The starting design is a 75-residue minibinder directed at an ATPase AAA-type core domain-containing protein from Populus, and it has no well-defined placement on that target. All structures and outcomes here come from prediction, not measurement, so real binding may differ.

Target sequence: MNAEEYYRNSSKKWKRCYLIYGPPGTGKSSLTAAMANHLKYDIYDLDVSEFDNNPDYLERWLIPGLPSRTVVVVEDIDCTIKPQNQGEKKVKVSDILKQLRLCAGDGQIVVFTTNHIDMLDPELLTPDLMNMHIHMPYCTISAFNQIAFNYFNISHHILFEEIEGLIKKVGVTLAEISGELLKSSDAEVSLQGLIKFLHNKIAEYDKFKA

Starting binder sequence: SRRRRGGASKYLSKKEQKIYALSMTDVKRYLEATLEELEEDEDDDEDEEEREERKRELRRNIEGTQDFIENLRAD

A model of the two together, with the target as the first chain:
Amino acid sequence: MNAEEYYRNSSKKWKRCYLIYGPPGTGKSSLTAAMANHLKYDIYDLDVSEFDNNPDYLERWLIPGLPSRTVVVVEDIDCTIKPQNQGEKKVKVSDILKQLRLCAGDGQIVVFTTNHIDMLDPELLTPDLMNMHIHMPYCTISAFNQIAFNYFNISHHILFEEIEGLIKKVGVTLAEISGELLKSSDAEVSLQGLIKFLHNKIAEYDKFKA
Amino acid sequence: SRRRRGGASKYLSKKEQKIYALSMTDVKRYLEATLEELEEDEDDDEDEEEREERKRELRRNIEGTQDFIENLRAD
């Protein structure tokens, strides 16, 4: 096997590195939990602030000690960049990725999250470092209809038009919709509960914008 | 550093996991439709470099979303 084939094989292991991005509260951590639960993997929440405080600990102890069958989560990677230090070594997310790539062998998945993909260093978005991107937008009307069908086996309901109108007015996540619909096995009770939730969320949004 | 030993996974039934898989399918369909629309408008005189960057990001999202769906379906 030549060096190029070796690196492609290493990249295949690394292709289990996801960048999940979208507005705050859109369910990025819930999606990560769904994957880990399905695979029966544990979640390891890696705090990148420890890179700044003790980089030798990170490289010598933490990263080599990461267990297998783990989803390693690094949240808010857009917030790890510190622009105020002159000529100093900043802890780059790309350096963290390279270390995690070396340690993330078989049975590990790495998940990075950000609320602000537009603020990331473009180097991070290259296929060499982050080749799997997942956009987590607010819940769409189509997604709501599919969730309601899956939970209640209904494609139509008198309350759908009101819910769809409310969804257009405020950002709501898939997890929020699912959570409200799971509160009852009775479709009308759950849909009314969802309507109340959406009105409360709109009221909170209007107060914040005011 | 913190370690979670499947704490959040206690609250995700098979039904809830299926909902996330279906939701990701909808996201993928949305992205595919958006890419198709962008490809049909290639005759516009807009900045070609920005359009190509948007197309590349859409393709990355479609691929990443598909891979995630496959992981949610794997035994």

Each variant makes its swaps in the reference, the best design up to that point. Swapped positions always belong to the binder.

Think of V27Y as a large predicted upgrade to binding. With valine at this position in the first helix, the binder has no settled placement. With tyrosine it docks, and the ring lies against the target's Pro137 and Leu174. A broad ring plausibly reaches nonpolar surface that the short valine cannot. This variant becomes the reference.

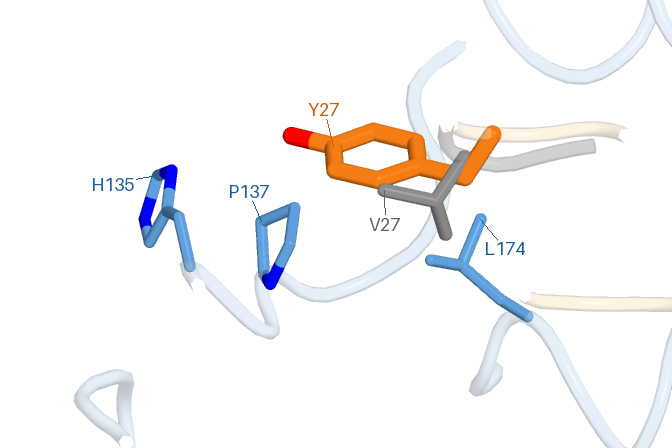
V27Y beside target His135, Pro137 and Leu174, with the old binder laid onto the new pose, the old side chain gray, the new one orange and target residues blue. In every panel, a dashed line is a polar contact in that particular model; the text goes by what most predictions agree on, which may be fewer bonds.

With Y27N and F68V together, modelled engagement of the target wanes. Asn27 hydrogen-bonds to the backbone of target His135 and still meets Leu174, but leaves Pro137. In the second helix, Val68 keeps the phenylalanine's contacts with target Leu31, Met35 and Ile134 but loses Tyr18. Giving up aromatic surface is a likely cost, though neither swap can be blamed alone. The reference stands.

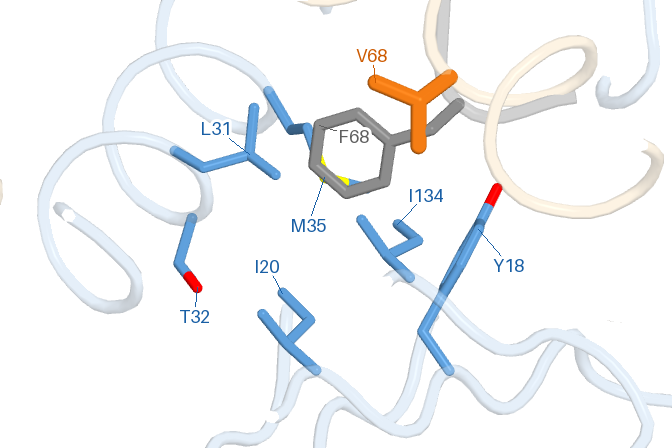
F68V among target Tyr18, Ile20, Leu31, Thr32, Met35 and Ile134.

The thing to know about Y30T is that it greatly weakens the predicted interaction. Tyr30, in the first helix, rests on the target helix bearing Ser142, Ala143 and Gln146. With threonine, the binder no longer docks in any dependable way, which suggests that a small polar side chain covers this patch poorly. Tyr30 stays.

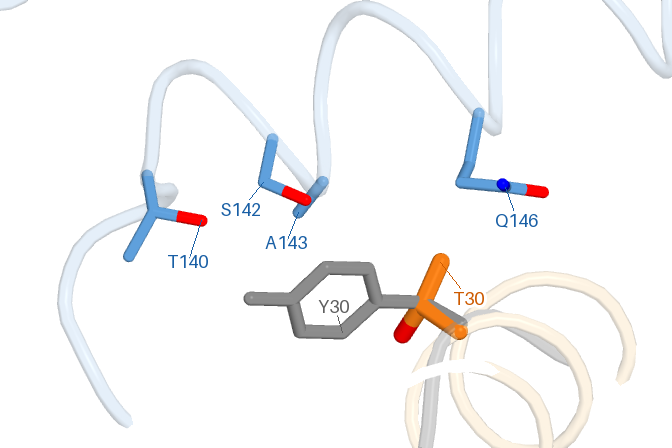
Y30T near target Thr140, Ser142, Ala143 and Gln146.

The R60A variant's engagement with the target likely fades. Arg60, in the second helix, lies against His133 on a target strand, whereas alanine only grazes it. The arginine's long side chain seems to supply useful packing, and it is kept.

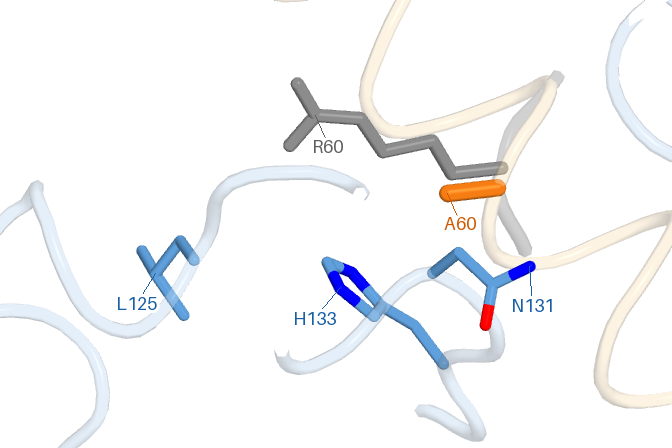
R60A near target Leu125, Asn131 and His133.

Think of I69V with R73Q as an expected upgrade to binding. Both sit late in the second helix. Position 69 makes no lasting contact with the target as either residue, and position 73 only brushes target His38 before and after. These contacts do not explain the gain. Both swaps are carried into the new reference.

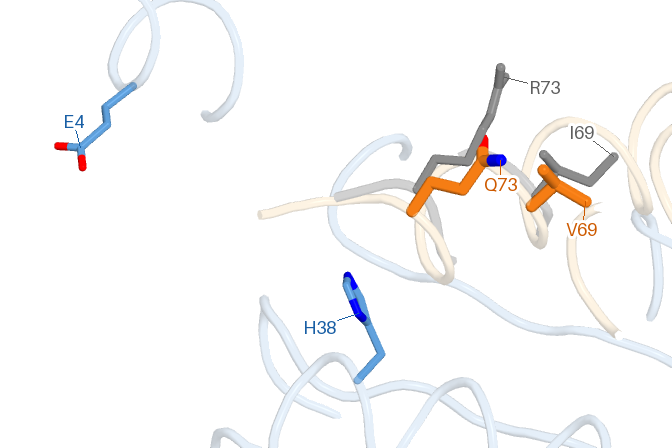
R73Q and I69V, shown with target Glu4 and His38.

Computed engagement by the Y30L variant persists about unchanged. Leucine keeps the packing on target Ser142 and Ala143 while letting go of Gln146. Set beside the threonine result, this suggests that nonpolar cover matters more here than the ring itself. The reference keeps its tyrosine.

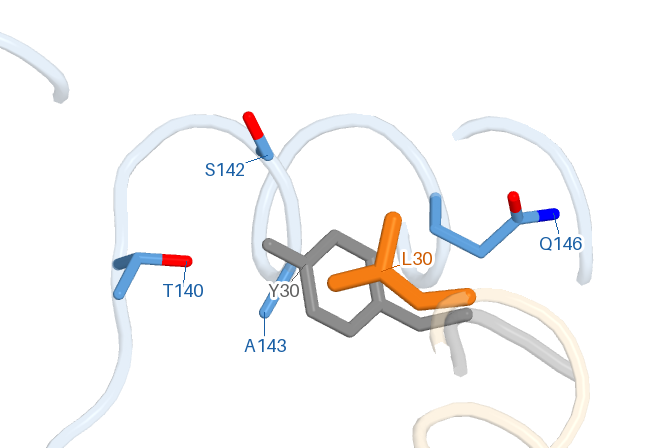
Y30L near target Thr140, Ser142, Ala143 and Gln146.

The thing to know about L12Q with Y27M is that the pair weakens the modelled interaction. Gln12, in the loop before the first helix, still rests on target Ala34, and trades the leucine's backbone hydrogen bond to Asn37 for bonds to the backbone of Ser30 and Ala34. In the current reference, Tyr27 hydrogen-bonds to target His135 and packs against His135, Pro137, Ala143 and Leu174. Met27 retains only Pro137. A flexible chain may fill this site less well than a ring, but the loop swap could contribute too. Neither is adopted.

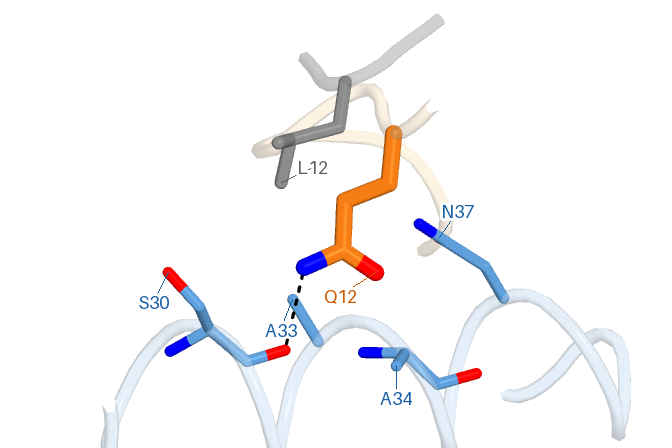
L12Q beside target Ser30, Ala33, Ala34 and Asn37.

With Y11A and E57T, engagement likely remains steady. Tyr11, in the loop, only skims target Asn37, so alanine gives up little. Glu57, in the second helix, hydrogen-bonds to target Tyr21 and His133, and threonine loses those bonds. They may be dispensable, or offset by new packing of binder Ser23 on target Ala175 and binder Asn61 on target Tyr21. The reference is unchanged.

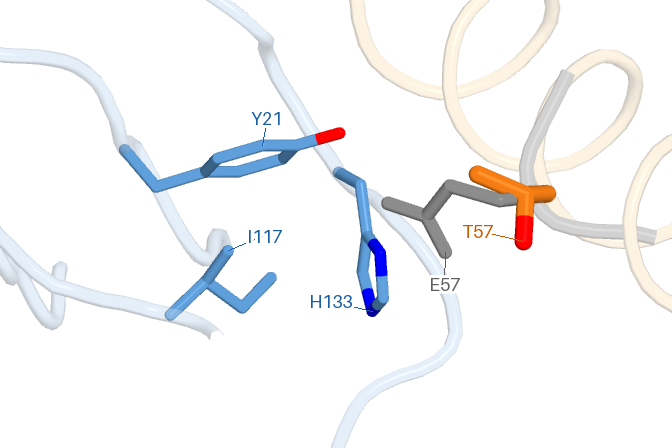
E57T near target Tyr21, Ile117 and His133.

Think of Q17W with Y30V as roughly neutral for predicted binding. In the first helix, Trp17 keeps the glutamine's contacts with target Ala34 and His38 and exchanges Asn37 for Met35. Val30 holds target Ser142 and Gln146 but not Ala143, and the whole binder shifts somewhat. Valine is close to threonine in size, so its tolerance again points to nonpolar character at position 30, although the tryptophan could be compensating. Neither swap is kept.

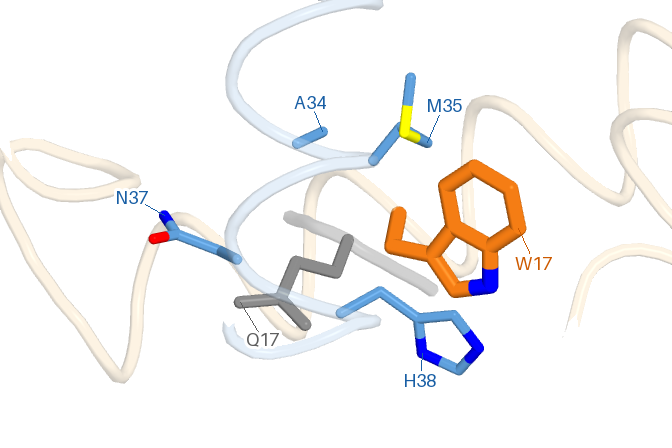
Q17W beside target Ala34, Met35, Asn37 and His38.

Modelled engagement by the G64Y variant wanes sharply. Gly64, in the second helix, sits just off target Tyr18, Met132, His133 and Ile134. Tyrosine does pack on Met132 and His133, but binder Glu57 loses its hydrogen bond to target Tyr21, and binder Lys10 its bond to target Ser30. The helix probably runs too close to the target's strands to accommodate a ring. Glycine stays.

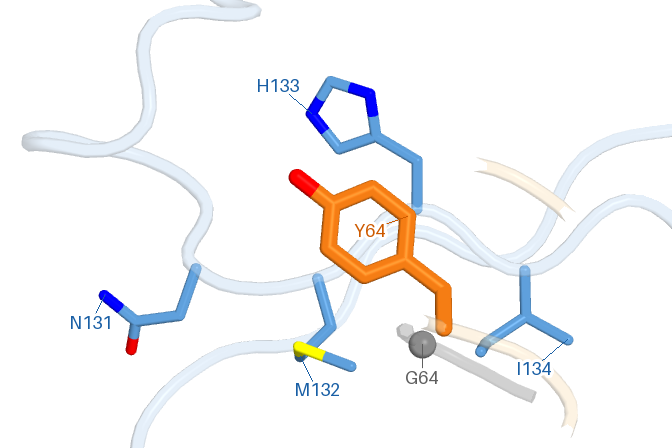
G64Y against target Asn131, Met132, His133 and Ile134.

The thing to know about N61H is that it leaves the predicted interaction much as it was. Asn61, in the second helix, hydrogen-bonds to target Tyr21 and the His135 backbone, and packs on His133 and His135. Histidine keeps that packing and the Tyr21 bond, and also leans on Tyr21. The backbone bond goes, as do the hydrogen bonds of binder Glu57. It looks like an even trade, and the reference stands.

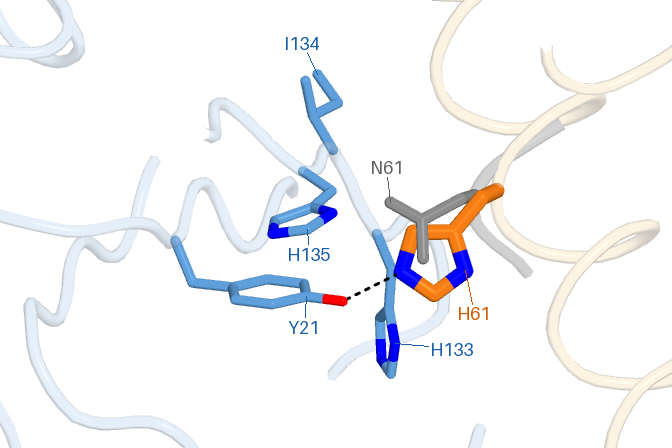
N61H among target Tyr21, His133, Ile134 and His135.

With Y20P and T65I, engagement likely fades. Tyr20, in the first helix, spans target Ser30, Leu31, Ala34 and Ala175. The variant docks differently, with Pro20 against target Ala33, Ala34 and Asn37. In the second helix, Thr65 lightly meets target His133 and Ile134, while Ile65 makes no consistent contact. Proline removes a bridging ring and tends to disrupt helices, making it the likelier cause, though it is not tested alone. Both swaps are dropped.

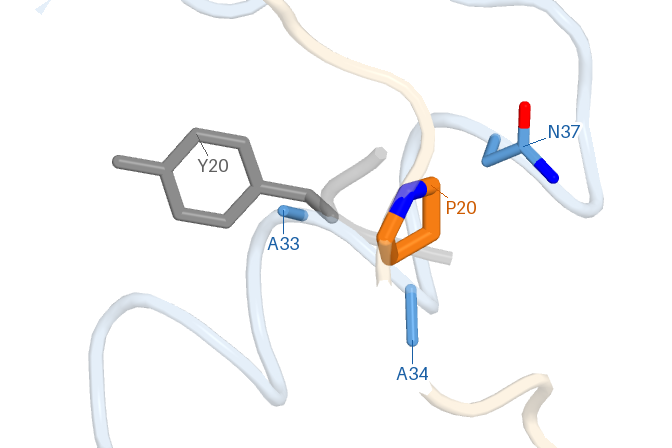
Y20P near target Ala33, Ala34 and Asn37, with the old binder laid onto the new pose.

Think of D67V as an essentially neutral swap for expected binding. Asp67, in the second helix, forms a salt bridge with target Arg16 and a hydrogen bond to Tyr18. Valine loses both, but still packs on target Tyr18 and Met132 and adds Lys15. Nonpolar packing apparently makes up for the polar links. The reference retains Asp67.

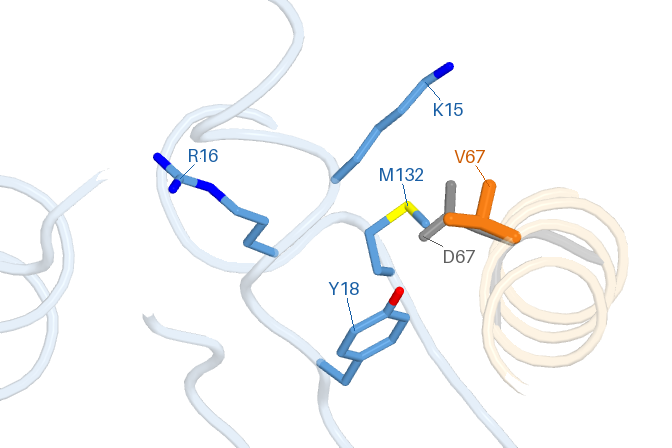
D67V beside target Lys15, Arg16, Tyr18 and Met132.

With S23L and Y30D, computed engagement wanes steeply. In the reference, Ser23 in the first helix fits against target Leu174, and Tyr30 covers Ser142, Ala143 and Gln146. The variant finds no reliable placement. An unfavorable charge at position 30 would fit the earlier results, and leucine may also crowd position 23, but the effects cannot be separated. Neither swap goes forward.

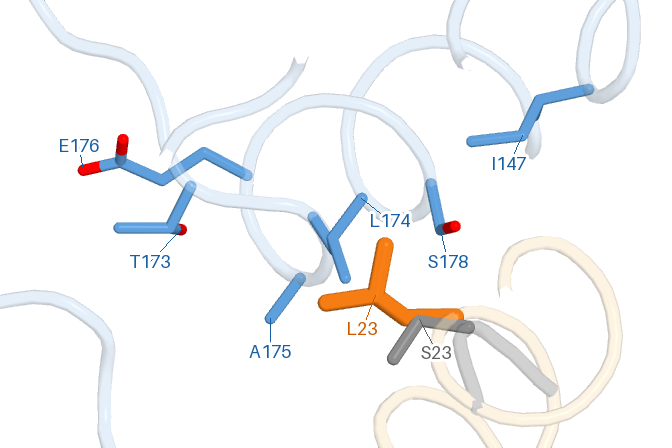
S23L near target Ile147, Leu174, Ala175 and Ser178, with the variant laid onto the earlier design's pose.

The thing to know about Y27F with D75E is that the pair strengthens the predicted interaction. Phe27 loses the tyrosine's hydrogen bond to target His135 and its contact with Ala143, yet still packs on His135, Pro137 and Leu174. At the binder's C-terminus, Asp75 only grazes target His38, and Glu75 has no persistent contact. The hydroxyl at position 27 appears unnecessary, but the contacts do not account for the gain or show which swap provides it. Both are carried forward.

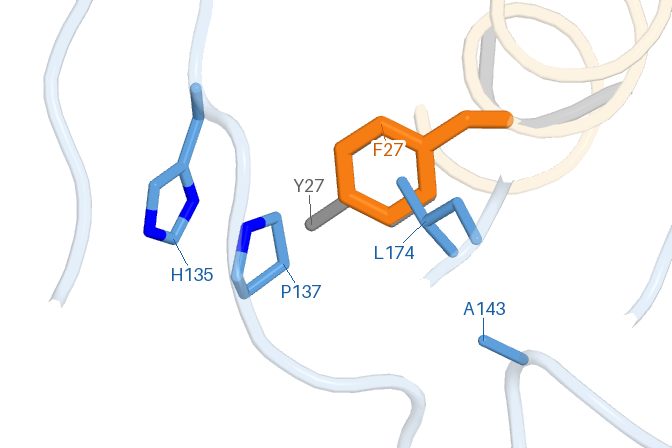
Y27F among target His135, Pro137, Ala143 and Leu174.

This variant is the best overall. It differs from the start by V27F, I69V, R73Q and D75E, and has a confidently modelled interface and far better predicted binding.

Final binder sequence: SRRRRGGASKYLSKKEQKIYALSMTDFKRYLEATLEELEEDEDDDEDEEEREERKRELRRNIEGTQDFVENLQAE

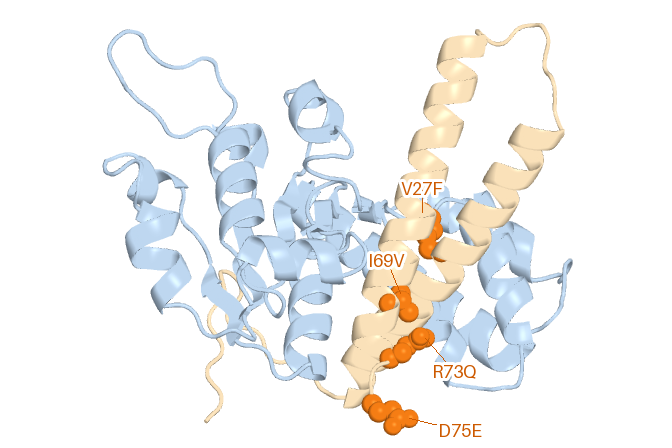
The whole final complex, with the target pale blue, the binder pale orange and the side chains that differ from the start as orange spheres.

Against this target, the predictions favor an aromatic ring at binder position 27, packed on target His135, Pro137 and Leu174. They also favor nonpolar cover from position 30 over the target helix around Ser142, where tyrosine and leucine serve about equally. In the second helix, they favor keeping the long Arg60 against target His133 and the tiny Gly64 beside the strands.

Binder Tyr20, on target Leu31 and Ala175, and binder Phe68, on target Tyr18, Leu31, Met35 and Ile134, also look worth keeping, though each is changed only as part of a pair. The polar contacts from positions 57, 61 and 67 are more negotiable. The predictions disfavor small polar or charged residues at 30, a bulky ring at 64 and, less certainly, proline at 20.